Substitutions in an antibody Fv against a bacterial TRASH domain-containing protein

Target, the TRASH domain-containing protein: MLGVRVSISQTDEKGMETMALAKDPVCGMTVDPDLVHTQKSEYESKTYYFCSPGCKEAFDKEPDKYVSPSEAG

Starting heavy and light chains, each numbered sequentially: VH: QVQLVQSGAEVKKPGASVKVSCKASGYTFERPVFSWVRQAPGQGIEWMGWILDDGDVPNYAQKVQGRVTMTTDRSTSTAYMDLRSLRSDDTAVYYCARRLIPAGTPGLNDDALDVWGQGTTVTVSS VL: DVVMTQSPLSLPVTLGQPASISCRSSQSYNPLLLMIALNWFQQRPGQSPRRLIYKASNRASGVPDRFSGSGSGTDFTLKISRVEAEDVGFYYCMQGLDGPYTFGGGTKVEIK

Computed backbone of the complex, before any changes:
Amino acid sequence: MLGVRVSISQTDEKGMETMALAKDPVCGMTVDPDLVHTQKSEYESKTYYFCSPGCKEAFDKEPDKYVSPSEAG
Amino acid sequence: QVQLVQSGAEVKKPGASVKVSCKASGYTFERPVFSWVRQAPGQGIEWMGWILDDGDVPNYAQKVQGRVTMTTDRSTSTAYMDLRSLRSDDTAVYYCARRLIPAGTPGLNDDALDVWGQGTTVTVSS
Amino acid sequence: DVVMTQSPLSLPVTLGQPASISCRSSQSYNPLLLMIALNWFQQRPGQSPRRLIYKASNRASGVPDRFSGSGSGTDFTLKISRVEAEDVGFYYCMQGLDGPYTFGGGTKVEIK
Repeated sequence: MLGVRVSISQTDEKGMETMALAKDPVCGMTVDPDLVHTQKSEYESKTYYFCSPGCKEAFDKEPDKYVSPSEAG
Repeated sequence: QVQLVQSGAEVKKPGASVKVSCKASGYTFERPVFSWVRQAPGQGIEWMGWILDDGDVPNYAQKVQGRVTMTTDRSTSTAYMDLRSLRSDDTAVYYCARRLIPAGTPGLNDDALDVWGQGTTVTVSS
Repeated sequence: DVVMTQSPLSLPVTLGQPASISCRSSQSYNPLLLMIALNWFQQRPGQSPRRLIYKASNRASGVPDRFSGSGSGTDFTLKISRVEAEDVGFYYCMQGLDGPYTFGGGTKVEIK
């Protein structure tokens, strides 16, 4: 769950829309993983998404600091 | 009850630096992210940046990049914002505000800027 | 960068009457993401801002039920159903989605 994209759906005038959310594992900000400029990294076969280059840099330096084994979802 | 208490007003000359402190008090289980914003007289609110409570990941607004340093002292639960090379248009009230890093599903537990400091007036004049 | 545009800039209101403040984002986000990241703040004269509304429509703790938020897409509204004297001050929308927070320019509410 943390740092992993999650799809949710909402219905509007044009029918059902599905969107993805991710949580930056460093700062906890909700991000749109599908935006072109969204920072991301691969670690242990999972993709993580970040709100800023600073968060990505911190994660890449010490990824285990920000990944919780008990919160895999 | 969490409170953010900021340091007192400052009067500075152009070219000087100012360092504003923001001390968090009250018990909390969750880790804060400290945001800094400012408000020039008669104007709106401008975001300056944020920093994690352990000081590891400062994130600065482009307008102040290169002139600002944000730090923390986790032993005193205090965040600091140091703004250098002051100009008259840096005159403003500076606020710290917090966000918690919540567990759970993205977007369902965000508590952005739920607690604000009282503000610190910084006046830059010749 | 996302620009948040508020209107009106100044809103004189008679006591007891409704007030409505508009906030529009310059970019179209996924409607769910912007709703999750859209906040309203009140700043009374001489005071720090306080959060009124989070996630576009949820009242923060201690906020009277005369305040309500709504909106979708890029267009959001804060309403005060019956303005009271204590509601004088500035109101700001803010988005906190994917990057730096950006605030609207503010709306001054005053009693006429």

All complexes described here are computer models, and the binding outcomes drawn from them are predictions, not measurements.

1. What do heavy V57I, heavy G107N and light M35S do to the starting design? Prediction: together they are neutral. They enlarge a branched side chain, replace a flexible glycine and shorten a methionine, but neither version settles into a reliable position on the target. The starting design remains the parent sequence.

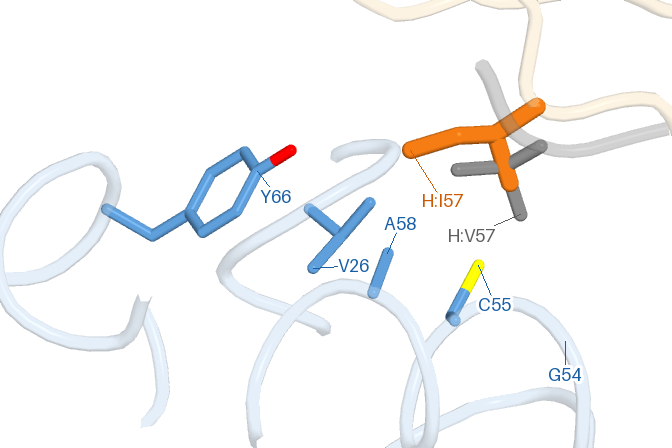
Heavy V57I, with the old side chain in gray, the new in orange, and target residues including V26, G54 and C55 in blue. Dashes in these pictures mark polar contacts in a single prediction; only those that persist from model to model count as bonds in the text.

2. How does a mutant with heavy D56N, heavy I101A and light I36N fare? Prediction: no appreciable change. Removing a charge and two hydrophobic isoleucines leaves the binding mode unresolved, so there are no dependable contacts to compare.

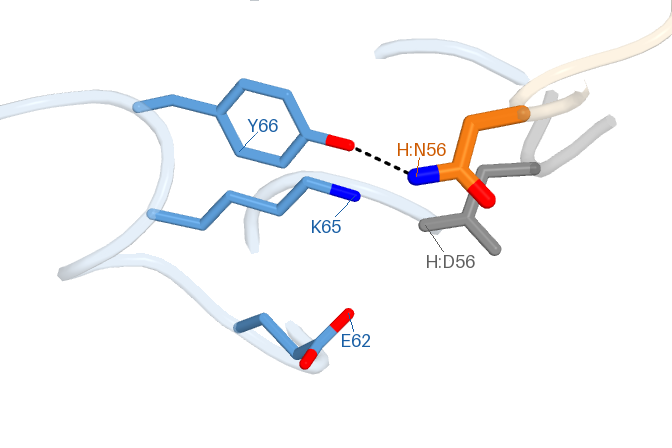
Heavy D56N with target E62, K65 and Y66.

3. What follows from heavy V57P with light D98Q and G99S? Prediction: a loss. Adding proline and removing glycine both restrict the backbone, but with the placement still uncertain, contacts cannot explain the result.

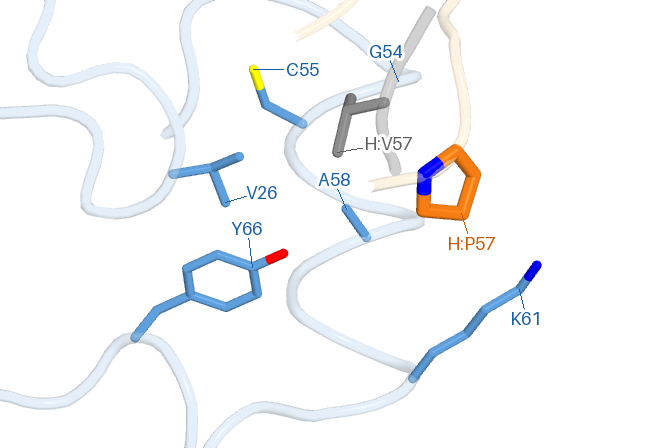
Heavy V57P with target V26, G54, C55 and A58.

4. What is the effect of heavy D56E, I101V and G104D with light N30L? Prediction: the set is harmless. The acid at heavy 56 lengthens and CDR-H3 gains another, yet no trustworthy complex emerges. The parent sequence is unchanged.

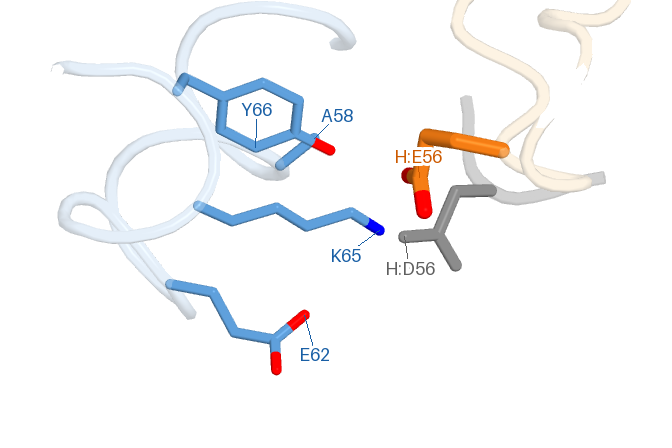
Heavy D56E with target A58, E62, K65 and Y66.

5. How do heavy N59H, heavy D111E and light D98Q affect the design? Prediction: they are beneficial. A defined complex appears, in which heavy H59 hydrogen-bonds to target S52 and light Q98 rests against target V31. Heavy E111 has no consistent partner. The new contacts may help fix the orientation, though light D98Q was also in the deleterious mutant 3 and cannot take the credit alone. This mutant becomes the parent sequence.

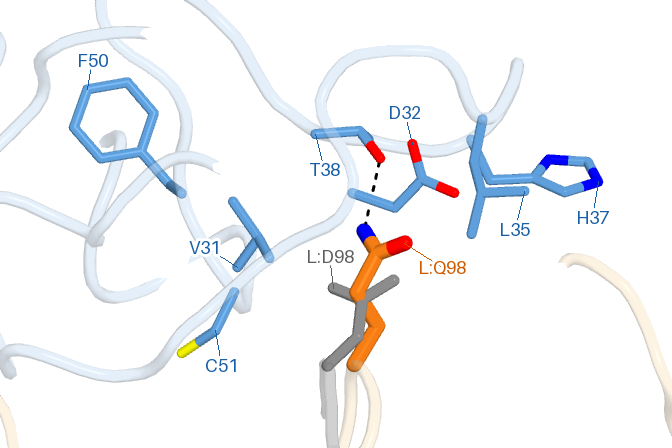
Light D98Q with target V31, D32 and L35.

6. What happens with heavy D56I, L108F and N109G plus light P100R? Prediction: a large gain. Heavy L108 had no stable contact, whereas F108 in CDR-H3 lies against target V6, I8, L21, A22, K23 and T30. An aromatic ring suits this largely nonpolar patch and is a plausible contributor, although no mutant isolates it. Heavy G109 and light R100, at previously idle positions, just graze target T30 and M29 respectively.

Heavy I56 gives up the aspartate's salt bridge to target K65 and hydrogen bond to target Y66, and light L33 leaves target M19. Meanwhile heavy W50, H59 and E111 gain packing against target C27, S52 and M29 respectively. All four substitutions are carried forward.

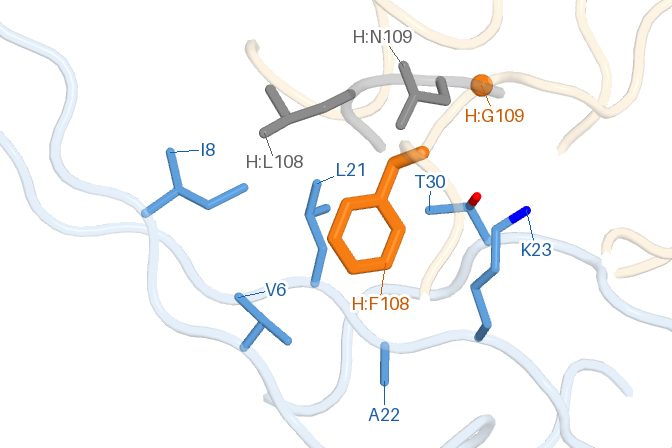
Heavy L108F and N109G with target V6, I8, L21, A22, K23 and T30.

7. What comes of heavy H59N and L113M with light Y29H and I36L? Prediction: they are helpful. Restoring asparagine at heavy 59 sacrifices the histidine's hydrogen bond to target S52, but the backbone of heavy P58 now bonds to that serine. Heavy P58 also takes over from V57 against target C55, and heavy I56 settles against target A58, suggesting that CDR-H2 seats better.

Light H29 meets target L35 as the tyrosine did, light 36 stays marginal, and heavy 113 has no steady contact before or after. This is the new parent sequence.

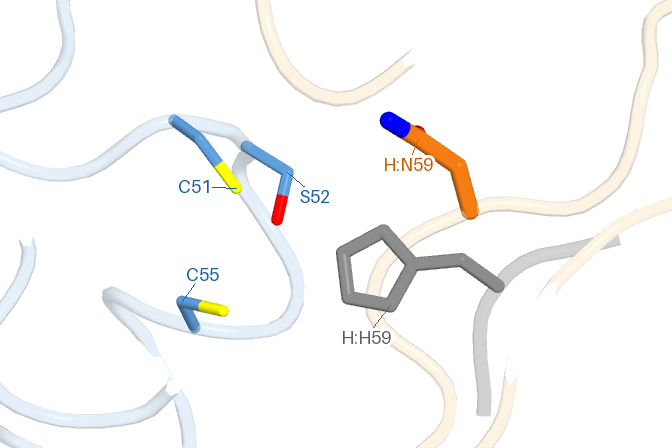
Heavy H59N with target C51, S52 and C55.

8. What do heavy D54Y and light Q27R, L32F and Y101W bring? Prediction: they are strongly deleterious. Uncharged heavy Y54 cannot keep the salt bridge to target K65, and the larger light W101 loses the tyrosine's contact with target M29. Heavy P58 and I101 also disengage. These losses probably matter more than light F32, which retains target I8, M19 and L21, or light R27, which gives up only a faint touch. The parent sequence stays.

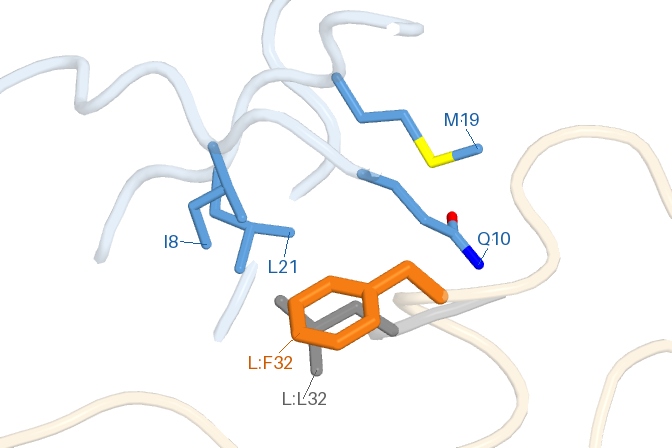
Light L32F with target I8, Q10, M19 and L21.

9. What results from heavy I101L, heavy G109L and light P31R? Prediction: the combination is harmful. Heavy L101 only brushes target C27, where isoleucine fitted closely. Heavy L109 reaches target K23 but loses the glycine's backbone hydrogen bond to target T30. Light R31 trades packing against target M19 for salt bridges to target D12 and E17, while approaching the like charge of target K14. The new ion pairs apparently do not repay the lost fit.

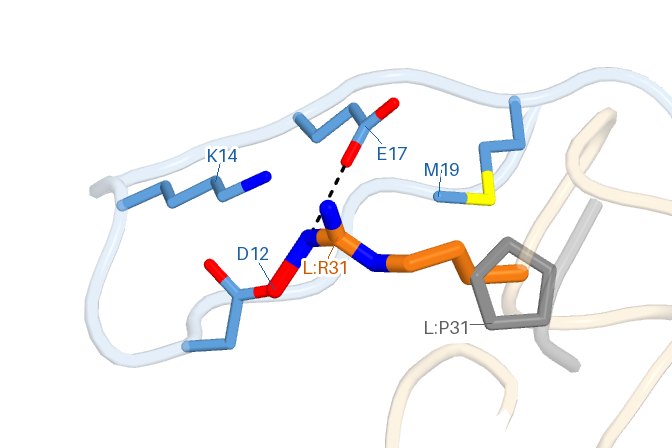
Light P31R with target D12, K14, E17 and M19.

10. How does the design respond to heavy W50L, heavy N59F and light G99L? Prediction: a large loss. The broad ring of heavy W50 covered target C27, M29 and C51, while leucine scarcely reaches M29. Heavy F59 loses a faint contact with target S52, and the salt bridge from heavy E111 to target K23 disappears. Light L99 gains packing against target C51, but this seems a poor exchange for the tryptophan's coverage of the sulfur-rich patch.

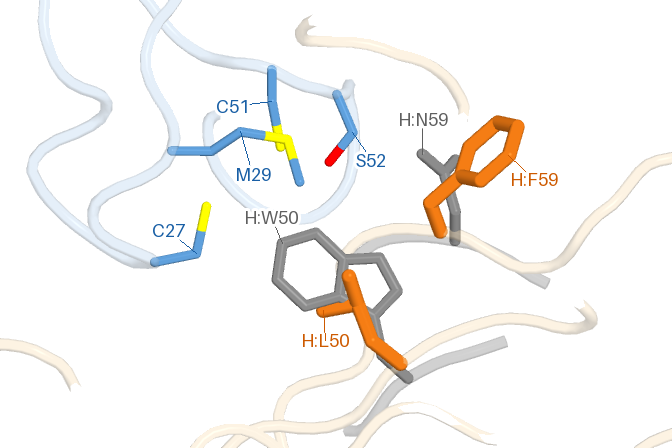
Heavy W50L and N59F with target C27, M29, C51 and S52.

11. What is expected of heavy L52I, V57P and R99V with light L32F? Prediction: a deleterious result. Heavy R99 hydrogen-bonded to the target C27 backbone and lay along target M29; valine is too short and lacks a side-chain donor. Heavy I52 keeps target C27 but loses V26, and light F32 shifts from target M19 and L21 toward Q10. Heavy P57 gains target G54, but the heavy D54 salt bridge and P58 contacts go. The phenylalanine kept its partners in mutant 8, so its shift may depend on the accompanying substitutions.

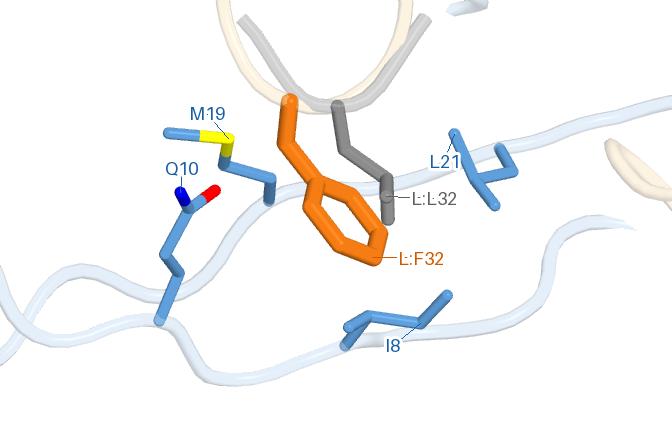
Light L32F with target I8, Q10, M19 and L21.

12. What if heavy F108W, G109L and E111G are combined with light L36M? Prediction: they are very harmful. In the parent sequence, heavy E111 forms a salt bridge with target K23, lies against target M29 and T30, and hydrogen-bonds to T30, including its backbone. Glycine keeps none of this, a likely major cost. Heavy L109 again lacks the backbone bond to target T30, and heavy W108 loses target V6 and T30. Closer contact between light M36 and target L21 does not compensate.

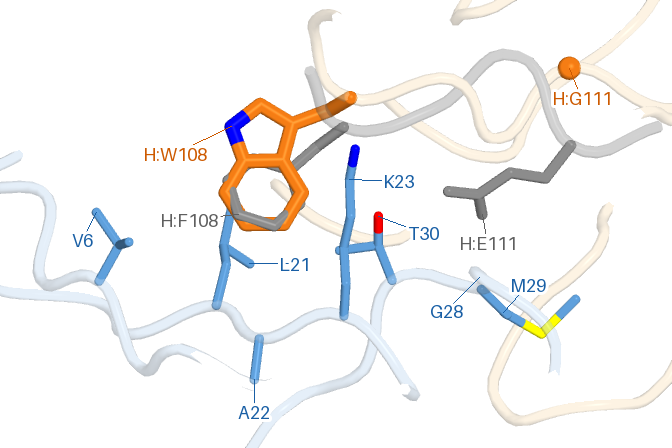
Heavy F108W and E111G with target V6, L21, K23, M29 and T30.

13. What do heavy I56F, T105I and G107Y with light L33G do? Prediction: a loss. Light L33 in CDR-L1 nestled against target L21, T30, V31 and D32, and glycine leaves only a trace of contact with L21. Heavy F56 loses target A58, perhaps through excess bulk, and the heavy P58 contacts and E111 salt bridge vanish. Heavy 105 was already marginal, and heavy Y107 preserves the backbone hydrogen bond to target K23, so these two are less obvious causes.

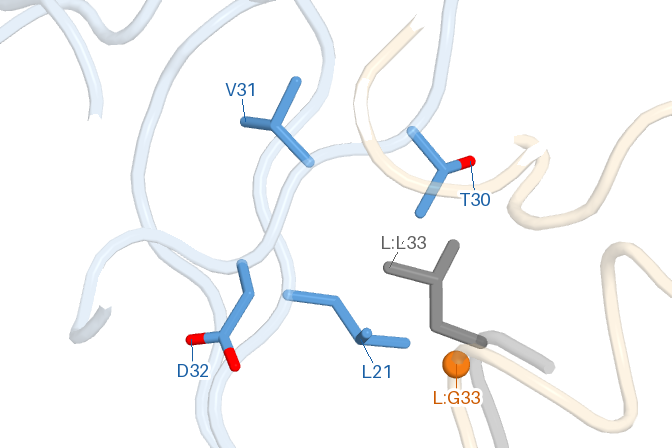
Light L33G with target L21, T30, V31 and D32.

14. How does a mutant carrying heavy L52F, T105N and F108W compare? Prediction: the set is deleterious. Heavy F52 adds target C55 and heavy W108 adds target M1, each keeping its old partners, while heavy N105 loses a faint touch on M1. However, heavy R99 and E111 both leave target M29, and E111 loses its salt bridge. The larger rings may enlarge their own footprints while displacing other contacts.

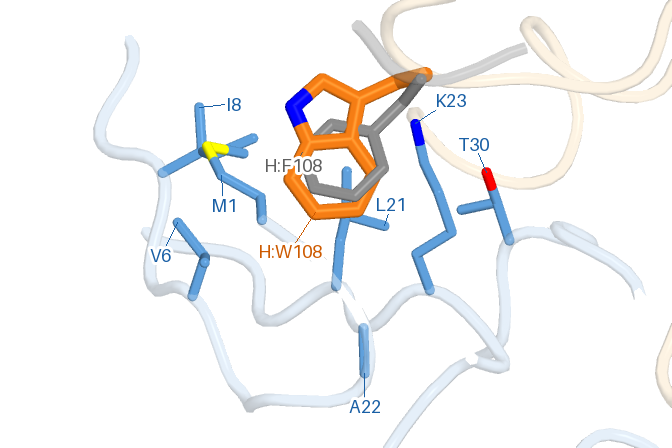
Heavy F108W with target M1, V6, L21, K23 and T30.

15. What is the outcome of heavy I56V, V57P and A103I with light M35R? Prediction: they are neutral. Heavy V56 keeps target A58 and adds V26 and C55, and heavy P57 moves closer to target G54. In exchange, heavy P58 loses target S52 and C55, and heavy L52 loses target C27. Heavy I103 only skims target L2, and light 35 stays unengaged. Gains and losses seem to balance, and the parent sequence is retained.

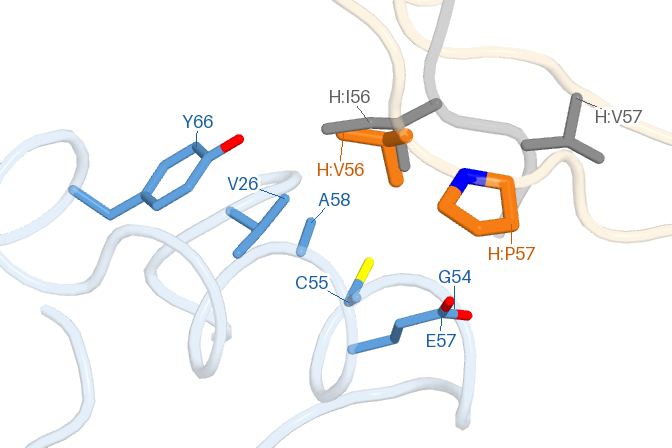
Heavy I56V and V57P with target V26, G54, C55 and A58.

The best design overall is mutant 7, which includes the substitutions carried forward from mutants 5 and 6. It represents a large predicted gain over the start, with moderate confidence in its modelled interface.

Its sequences are: VH: QVQLVQSGAEVKKPGASVKVSCKASGYTFERPVFSWVRQAPGQGIEWMGWILDDGIVPNYAQKVQGRVTMTTDRSTSTAYMDLRSLRSDDTAVYYCARRLIPAGTPGFGDEAMDVWGQGTTVTVSS VL: DVVMTQSPLSLPVTLGQPASISCRSSQSHNPLLLMLALNWFQQRPGQSPRRLIYKASNRASGVPDRFSGSGSGTDFTLKISRVEAEDVGFYYCMQGLQGRYTFGGGTKVEIK

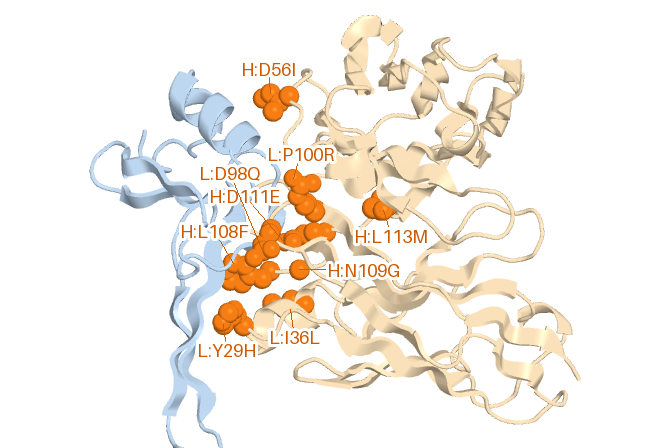
The whole final complex, with the target pale blue, the binder pale orange and side chains that differ from the start as orange spheres.

What does this target want from a binder? Substitutions were always made in groups, so preferences at single positions are inferences. The predictions favor hydrophobic coverage of two patches. Target V6, I8, M19, L21 and T30 are covered by phenylalanine at heavy 108, proline at light 31 and leucines at light 32 and 33. Target V26, C27, M29 and C51 are covered by tryptophan at heavy 50, leucine at heavy 52, isoleucine at heavy 101 and tyrosine at light 101.

They also favor well-placed polar partners: glutamate at heavy 111 for target K23 and T30, aspartate at heavy 54 for target K65, and arginine at heavy 99 for the target C27 backbone. Glycine at heavy 109 allows a backbone bond to target T30, and a modest branched side chain at heavy 56, isoleucine or valine, suits target A58.

The predictions argue against shrinking heavy W50, R99, E111 or light L33, and against extra bulk at heavy 52, 108 or 109 or light 32 or 101. New contacts that come at the expense of established ones are best avoided too.